Scientist: A tyrosine on this target, an SGNH/GDSL hydrolase family protein from Flavobacteriaceae, lies where the nanobody's CDR2 and CDR3 loops both reach it.

The target sequence is: MAQQTYLALGDSYSIGEGLKIEKSWPFQLVKSLNSKGFNFDSPNIIAKTGWRTDELIQAIDEKLDDEKQFDLVSLLIGVNNQYQEKSLGQYKREFKELLETAILKSKHKKKGVFVVSIPDYGVTPFAKEKEKTNAIEDLKRYNKFAQKQCQKYGVAFYDITELSAELSQNDDMLIEDRLHPNAKQYGAWVDSFLGNVLEQMNNE

The starting nanobody is: QLQLVESGGGLVQAGGSMRLSCAASRNIEDYEVGWHRQAPGKQRELVAKILSTNTKYADSVKGRFTISRDNTKNTVYLQMNSLKVEDTAVYYCAASYGLSALGYWGQGTQVTVSS

This is the structural model for those sequences.
Amino acid sequence: MAQQTYLALGDSYSIGEGLKIEKSWPFQLVKSLNSKGFNFDSPNIIAKTGWRTDELIQAIDEKLDDEKQFDLVSLLIGVNNQYQEKSLGQYKREFKELLETAILKSKHKKKGVFVVSIPDYGVTPFAKEKEKTNAIEDLKRYNKFAQKQCQKYGVAFYDITELSAELSQNDDMLIEDRLHPNAKQYGAWVDSFLGNVLEQMNNE
Amino acid sequence: QLQLVESGGGLVQAGGSMRLSCAASRNIEDYEVGWHRQAPGKQRELVAKILSTNTKYADSVKGRFTISRDNTKNTVYLQMNSLKVEDTAVYYCAASYGLSALGYWGQGTQVTVSS
Repeated sequence: MAQQTYLALGDSYSIGEGLKIEKSWPFQLVKSLNSKGFNFDSPNIIAKTGWRTDELIQAIDEKLDDEKQFDLVSLLIGVNNQYQEKSLGQYKREFKELLETAILKSKHKKKGVFVVSIPDYGVTPFAKEKEKTNAIEDLKRYNKFAQKQCQKYGVAFYDITELSAELSQNDDMLIEDRLHPNAKQYGAWVDSFLGNVLEQMNNE
Repeated sequence: QLQLVESGGGLVQAGGSMRLSCAASRNIEDYEVGWHRQAPGKQRELVAKILSTNTKYADSVKGRFTISRDNTKNTVYLQMNSLKVEDTAVYYCAASYGLSALGYWGQGTQVTVSS
């Protein structure tokens, strides 16, 4: 069975801040795909806590050859654009660039790409203590744009924002920082879109 | 790696003023930077923080303390006016990048307010 490759692009929500890397959702997804008969290597993750869209663009340019392509590519980015108070316009321009890059890095173009919505940190105990509830409305605008862009480009968009918000109201599904998902919450994300990813990989 | 070095502490009479500086080893424009303090036998508490142009202060220091930054000098300041004996503490500069609970800390500077 041919070895398959997966590129995960993002920030703290992709590297699994506060967890061992193998507990992050990209690693959990690969484990689930392989249990269904696929043959993926460990995910190739280009992500770092705190990264905005511009920093991810730069990291991709620095770390990947123009010719490198992958069987599956995911994108989850934008929370730090909002948190660091960068403009929505910057996010919009750079998300579009990242989406196009993700398509170019896919061996299957748009069919091998998916975007995961930005979780709403505004509902967390961390955000309530920090008085950051404006994130709730801001992130709706970010996610609405991302969804519309994915629809335009024919790219799958997996909306975990409501699920994450439900699981993040208290500490049960968060790590000790009362902000980032624990491994069980990331597992819930994967469970919510695994069937759709299986369809993507089977349709080629 | 971000390194933070506090300066400006010392002895001051109650009612006096003092300015603390936090020098960073690199550009801190996009960092959230704050001052914390720890009095003997007490837990460390947030005093003030700044992200972009937004500031937040502990209730105990509102109206007396002002946090500001100079990005060209990679420095954050805490102007402390109308100092009280209960402001006596070691003051720490802390910074974090993006949506994160992890941060970088300085070694601290002692502020002693005498009656």

Colleague: That is the target's Tyr83, numbering each chain sequentially rather than by an antibody scheme. All structures and binding outcomes here are computed, with no measurement behind them. Each mutant is compared with its parent, the best design so far.

Scientist: What does Gly103→Ser in the binder's CDR3 do?

Colleague: Predicted binding is improved, so Ser103 stays. Neither residue keeps up a contact with the target, so the interface doesn't explain the gain. Serine may restrain a flexible backbone.

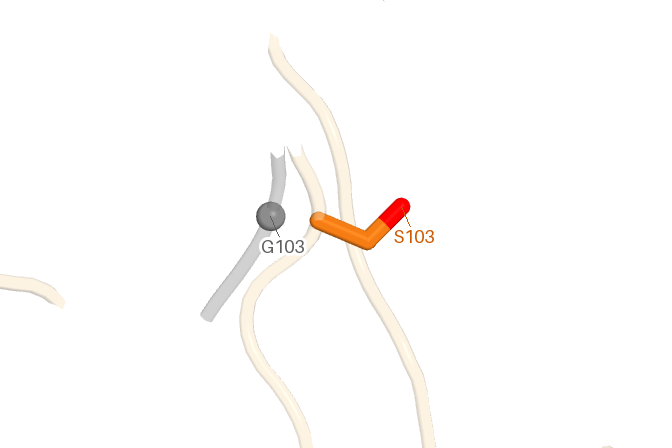
Gly103→Ser, with the old residue in gray and the new in orange; target residues, otherwise blue, are too distant to appear. In every panel, a dashed line is a polar contact in that particular model; the text goes by what most predictions agree on, which may be fewer bonds.

Scientist: And Tyr97→Lys + Ala101→Val, also in CDR3?

Colleague: Predicted affinity falls sharply. Tyr97 rests against the target's Gly50 and Glu55 and hydrogen-bonds to Arg52 and Glu55. Lysine forms a salt bridge with Glu55, but gives up the ring and brings a positive charge near Arg52. Valine keeps alanine's contacts with the target's Phe126 and Asp177, so I suspect the lysine.

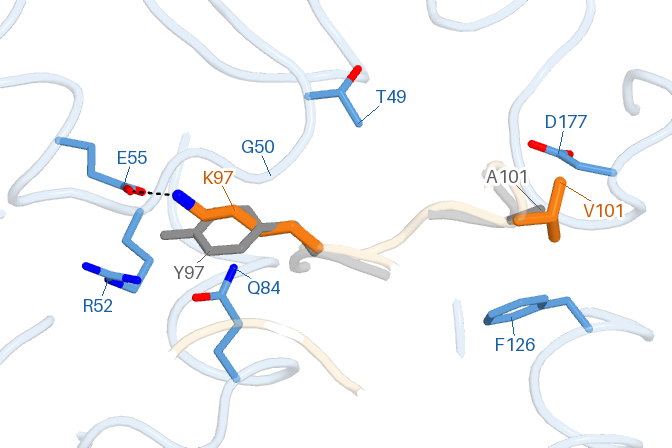
Tyr97→Lys + Ala101→Val, with target Gly50, Arg52, Glu55, Phe126 and Asp177.

Scientist: What about Asn54→Ser in CDR2?

Colleague: Predicted binding is stronger, and this becomes the parent. Both side chains hydrogen-bond to the target's Glu85. The shorter serine may make that bond more comfortably, though the contacts show no difference.

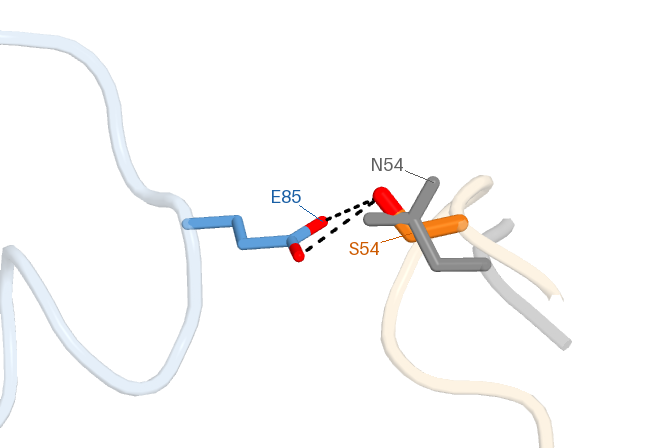
Asn54→Ser beside target Glu85.

Scientist: How does Ala101→Gly + Leu102→Tyr in CDR3 fare?

Colleague: Predicted binding is reduced. Alanine sits against the target's Phe126 and Asp177, whereas glycine only grazes Phe126. Tyr102 brushes the target's Lys130, where leucine has no lasting contact. The binder also loses Glu32's salt bridge to target Lys132 and Leu51's contact with target Glu85. Either mutation could be responsible.

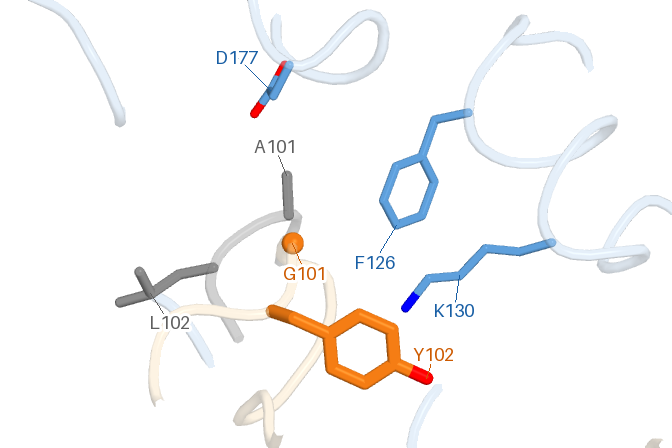
Ala101→Gly + Leu102→Tyr, with target Phe126, Lys130 and Asp177.

Scientist: What happens with Leu51→Met + Ser52→Thr in CDR2?

Colleague: Predicted affinity rises, and both mutations carry forward. Methionine keeps leucine's contacts with the target's Gln84 and Glu85, though here it misses Tyr83. Where Ser52 simply touches Glu85, Thr52 hydrogen-bonds to the Gln84 backbone and, through its own backbone, to Glu85. The binder's Thr53 and Ser54 add hydrogen bonds to Glu85 too. The loop seems to settle around that carboxylate, but neither mutation can take sole credit.

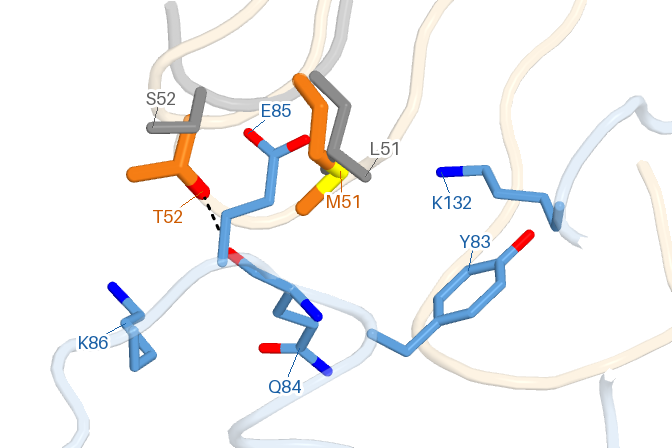
Leu51→Met + Ser52→Thr, with target Tyr83, Gln84 and Glu85.

Scientist: And Thr52→Ser + Leu99→Ile, spanning CDR2 and CDR3?

Colleague: This mutant has weaker predicted binding. Leu99 occupies a hydrophobic pocket lined by the target's Tyr13, Val79, Tyr83, Tyr121 and Leu179, with its backbone hydrogen-bonded to Asn80. Isoleucine, branching nearer the backbone, keeps all that except Tyr13. Ser52 loses the backbone bond to target Glu85. Either loss may matter, despite a new bond from binder Lys56 to the target's Glu131 backbone.

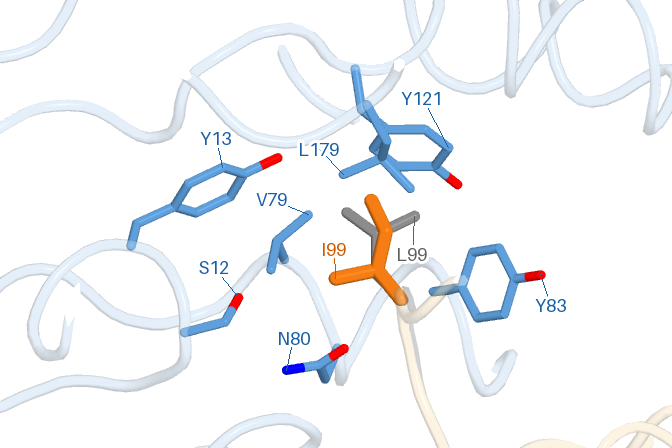
Leu99→Ile among target Tyr13, Val79, Asn80, Tyr83, Tyr121 and Leu179.

Scientist: What about Met51→Leu + Leu99→Pro?

Colleague: Predicted binding is much weaker. Leu51 touches the same residues as methionine, which points toward the proline. It meets the target's Phe126 but loses Tyr13, Val79 and Tyr121, and the bond to Asn80 disappears, as might be expected without a backbone NH. The binder's Glu32, Tyr97 and Ala101 also lose contacts, suggesting a wider shift.

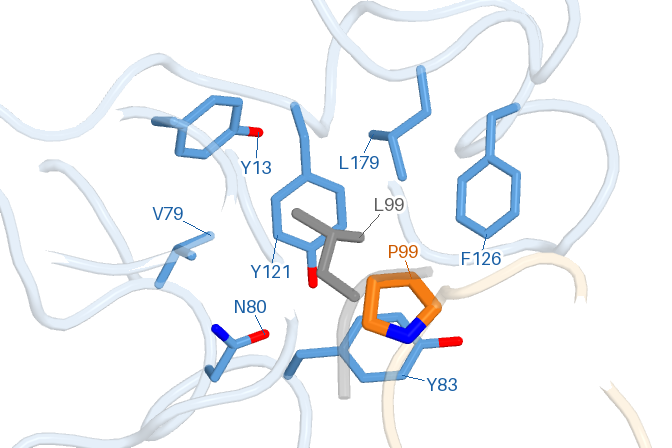
Leu99→Pro among target Tyr13, Val79, Asn80, Tyr83, Tyr121 and Phe126.

Scientist: What does Gly98→Tyr in CDR3 do on its own?

Colleague: It greatly reduces predicted binding. Glycine lies lightly against the target's Gly50, Asn80, Tyr83 and Gln84. The new ring meets Thr49 and Gly50, while binder Tyr97 loses its contact with Gly50 and binder Met51 its contact with Gln84. Tyr97 gains a backbone bond to Gln84, but the added bulk probably displaces its neighbours.

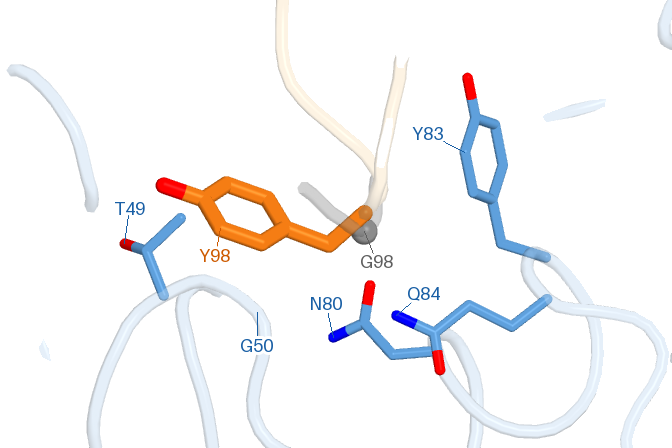
Gly98→Tyr, with target Thr49, Gly50, Asn80, Tyr83 and Gln84.

Scientist: And Lys49→Trp + Ala101→Pro, in CDR2 and CDR3?

Colleague: Predicted binding is essentially unchanged, so the parent stays. Lys49 hydrogen-bonds to the target's Lys130 backbone but sits near the like charge of Lys132. Tryptophan gives up both and leans on Lys132. Proline keeps the contact with target Asp177 and adds Glu17, while binder Lys56 swaps a salt bridge with target Glu131 for a bond to its backbone. These trades may cancel.

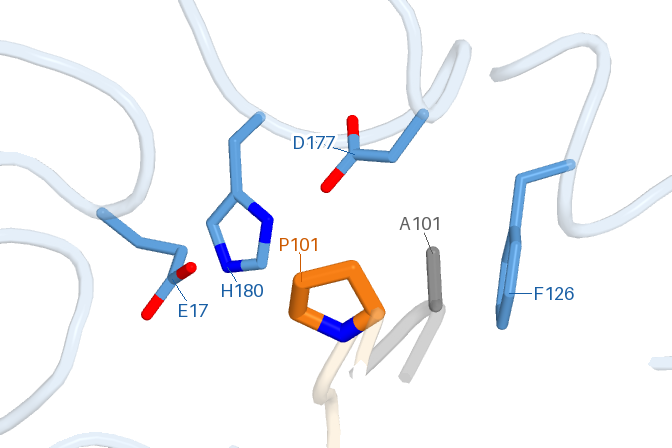
Ala101→Pro, with target Glu17, Phe126, Asp177 and His180.

Scientist: How about Tyr97→Lys + Gly98→Trp?

Colleague: Predicted affinity falls a long way. Lys97 bonds to the target's Gln84 through its backbone, but loses tyrosine's contacts and faces Arg52, this time without a salt bridge to Glu55. Trp98 lies against target Thr49 and Gly50, and binder Ala101 leaves Asp177. Repulsion and crowding plausibly both contribute.

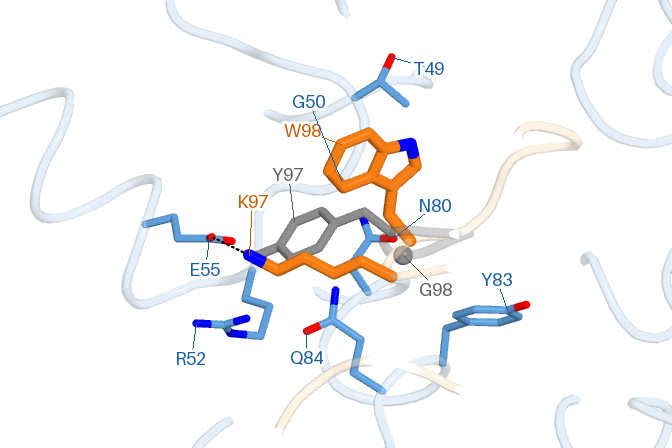
Tyr97→Lys + Gly98→Trp, with target Thr49, Gly50, Arg52, Glu55 and Gln84.

Scientist: And Tyr97→Gln + Ala101→Pro?

Colleague: Predicted binding is far weaker. Glutamine holds none of tyrosine's contacts, while proline still touches target Asp177. Since Pro101 is tolerated alongside Trp49, losing the tyrosine is the likelier cause. Glutamine is neutral, so the trouble at position 97 seems to go beyond charge.

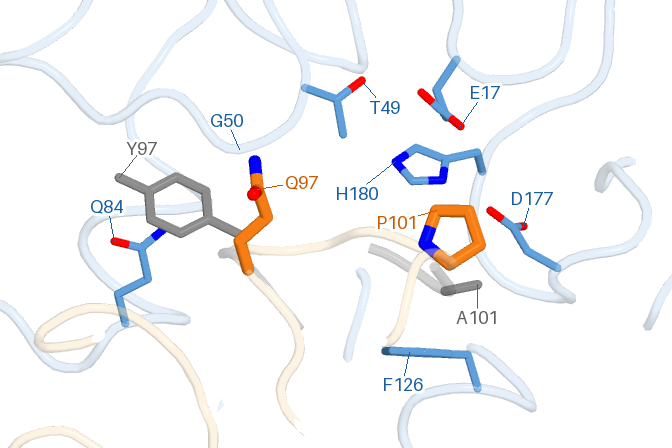
Tyr97→Gln + Ala101→Pro, with target Gly50, Gln84, Phe126 and Asp177.

Scientist: What comes of Asp30→Tyr + Ser96→Asp, in CDR1 and CDR3?

Colleague: A large fall in predicted affinity. Asp30 forms salt bridges with the target's Arg52 and Lys86. Tyrosine touches both and hydrogen-bonds to Lys86, but cannot balance their charge. Asp96 turns serine's faint contact with target Lys130 into a salt bridge, while binder Tyr97 loses its packing against Glu55. Removing Asp30's charge may be the cost, though the mutations aren't separated.

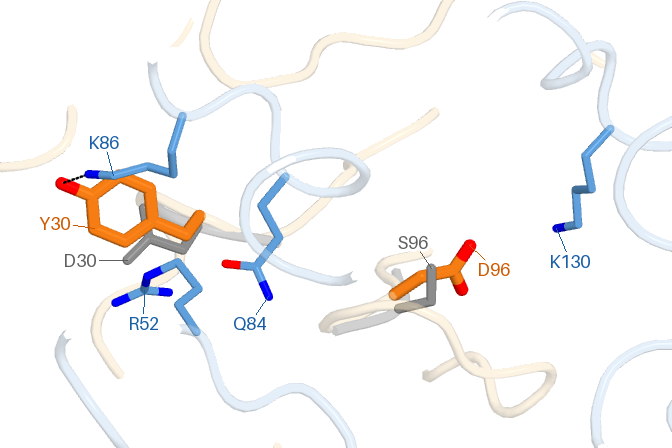
Asp30→Tyr + Ser96→Asp, with target Arg52, Lys86 and Lys130.

Scientist: What about Lys49→Trp alone?

Colleague: It leaves predicted binding about the same and isn't kept. Tryptophan again exchanges the bond to the target's Lys130 backbone for contact with Lys132. Binder Glu32 gains contact with target Tyr83 but loses its salt bridge to Lys132, perhaps offsetting the relief from repulsion.

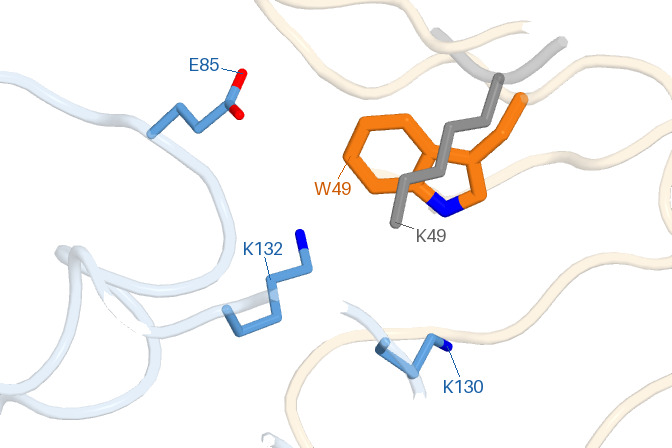
Lys49→Trp, with target Glu85, Lys130 and Lys132.

Scientist: How does Thr52→Asn + Tyr97→Ser fare?

Colleague: Predicted binding is greatly reduced. Serine only skims the target's Gly50 and Gln84, apparently too short to reach Arg52 and Glu55. Asn52 touches target Glu85 but lacks threonine's hydrogen bonds, and binder Thr53 loses its bonds to Glu85. Both loops give something up, so the blame may be shared.

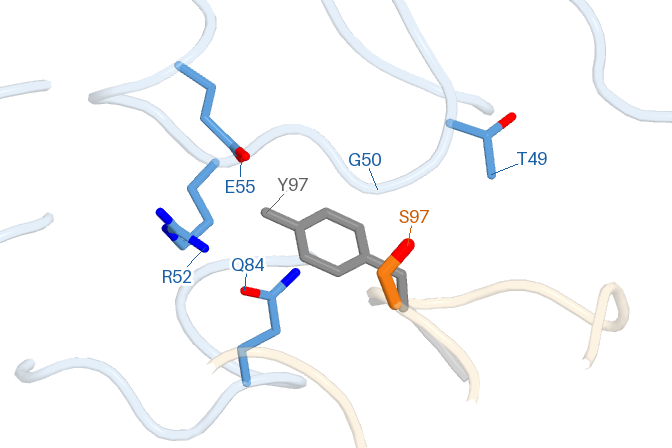
Tyr97→Ser, with target Gly50, Arg52, Glu55 and Gln84.

Scientist: And Lys49→Trp + Leu102→Tyr?

Colleague: Predicted binding is improved, making this the parent. Both rings lie against the target's Lys130. Trp49 keeps lysine's hydrogen bond to that backbone, and Tyr102 adds a bond to Lys130 where leucine holds nothing. Framework Leu46 of the binder joins in, although Thr53 and the Ser54 backbone lose their bonds to target Glu85. Aromatic rings suit a lysine's long hydrocarbon stem. Since Trp49 alone is neutral, Tyr102 seems to make the difference, though it may need the tryptophan beside it: paired with Gly101, it hardly reaches Lys130.

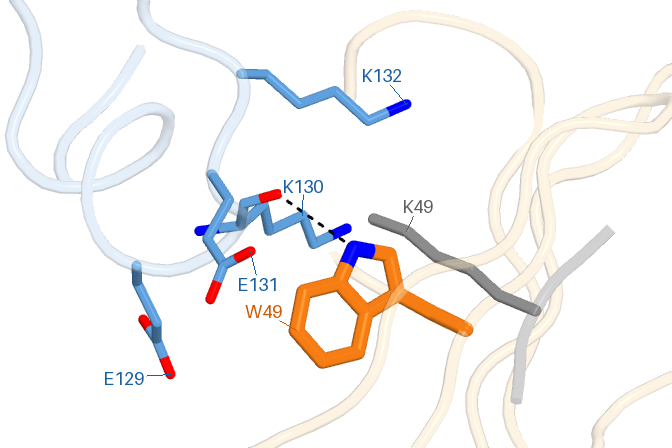
Lys49→Trp, with target Glu129, Lys130, Glu131 and Lys132.

Scientist: What does Gly98→Leu + Leu99→Phe do?

Colleague: Predicted affinity falls steeply. The mutant has no reliable modelled placement, so its contacts can't be described. In the parent, Gly98 lies close to the target and Leu99 fills the pocket, so enlarging both may keep the loop from seating.

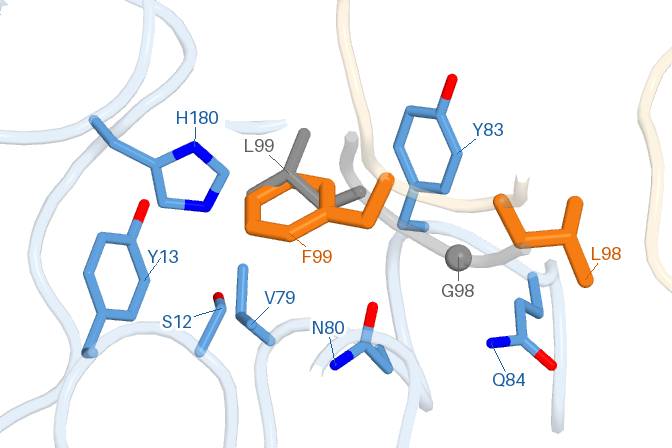
Gly98→Leu + Leu99→Phe, with target Tyr13, Val79, Asn80, Tyr83 and Gln84.

Scientist: And Glu32→Arg + Gly98→Ser, in CDR1 and CDR3?

Colleague: Predicted binding is much weaker, and the placement is again too uncertain to interpret. The parent's Glu32 hydrogen-bonds to the target's Tyr83 and forms salt bridges with Lys130 and Lys132. Arginine would presumably repel those lysines, and even serine might crowd position 98, but the effects can't be told apart.

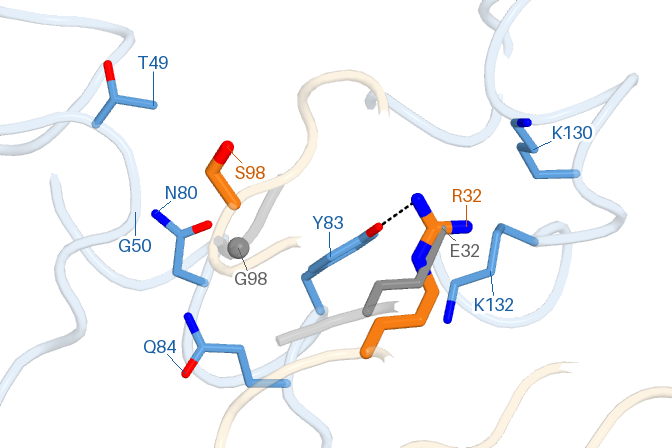
Glu32→Arg + Gly98→Ser, with target Gly50, Tyr83, Lys130 and Lys132.

Scientist: Which design comes out best overall?

Colleague: The one carrying Lys49→Trp + Leu51→Met + Ser52→Thr + Asn54→Ser + Leu102→Tyr + Gly103→Ser. Its predicted binding is far stronger than the starting nanobody's, and its interface is modelled with confidence.

Its sequence is: QLQLVESGGGLVQAGGSMRLSCAASRNIEDYEVGWHRQAPGKQRELVAWIMTTSTKYADSVKGRFTISRDNTKNTVYLQMNSLKVEDTAVYYCAASYGLSAYSYWGQGTQVTVSS

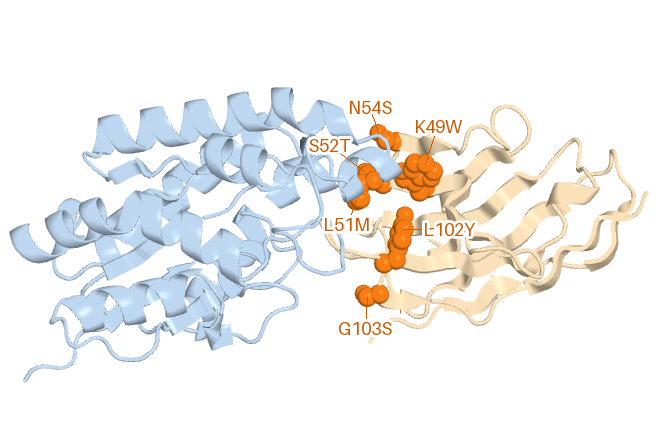
The whole final complex, with the target pale blue, the binder pale orange and side chains that differ from the start as orange spheres.

Scientist: So what does this target want from a binder?

Colleague: The predictions favor a CDR3 built on Tyr97, Gly98 and Leu99. The tyrosine offers a ring and hydrogen bonds to the target's Gly50, Arg52 and Glu55, the glycine leaves room, and the leucine fills the hydrophobic pocket beside Tyr83. In CDR1 they favor acids, with Asp30 facing the target's Arg52 and Lys86, and Glu32 facing its Lys130 and Lys132. In CDR2 they favor Met51 with the small hydroxyl residues Thr52 and Ser54 along the target's Gln84 and Glu85. Trp49 and Tyr102 together give target Lys130 aromatic partners, and Ser103 helps without a direct contact.

They weigh against replacing Tyr97, adding bulk at position 98 or reshaping Leu99. On the less certain evidence of paired mutations, they also discourage removing the CDR1 acids or trimming Ala101 to glycine.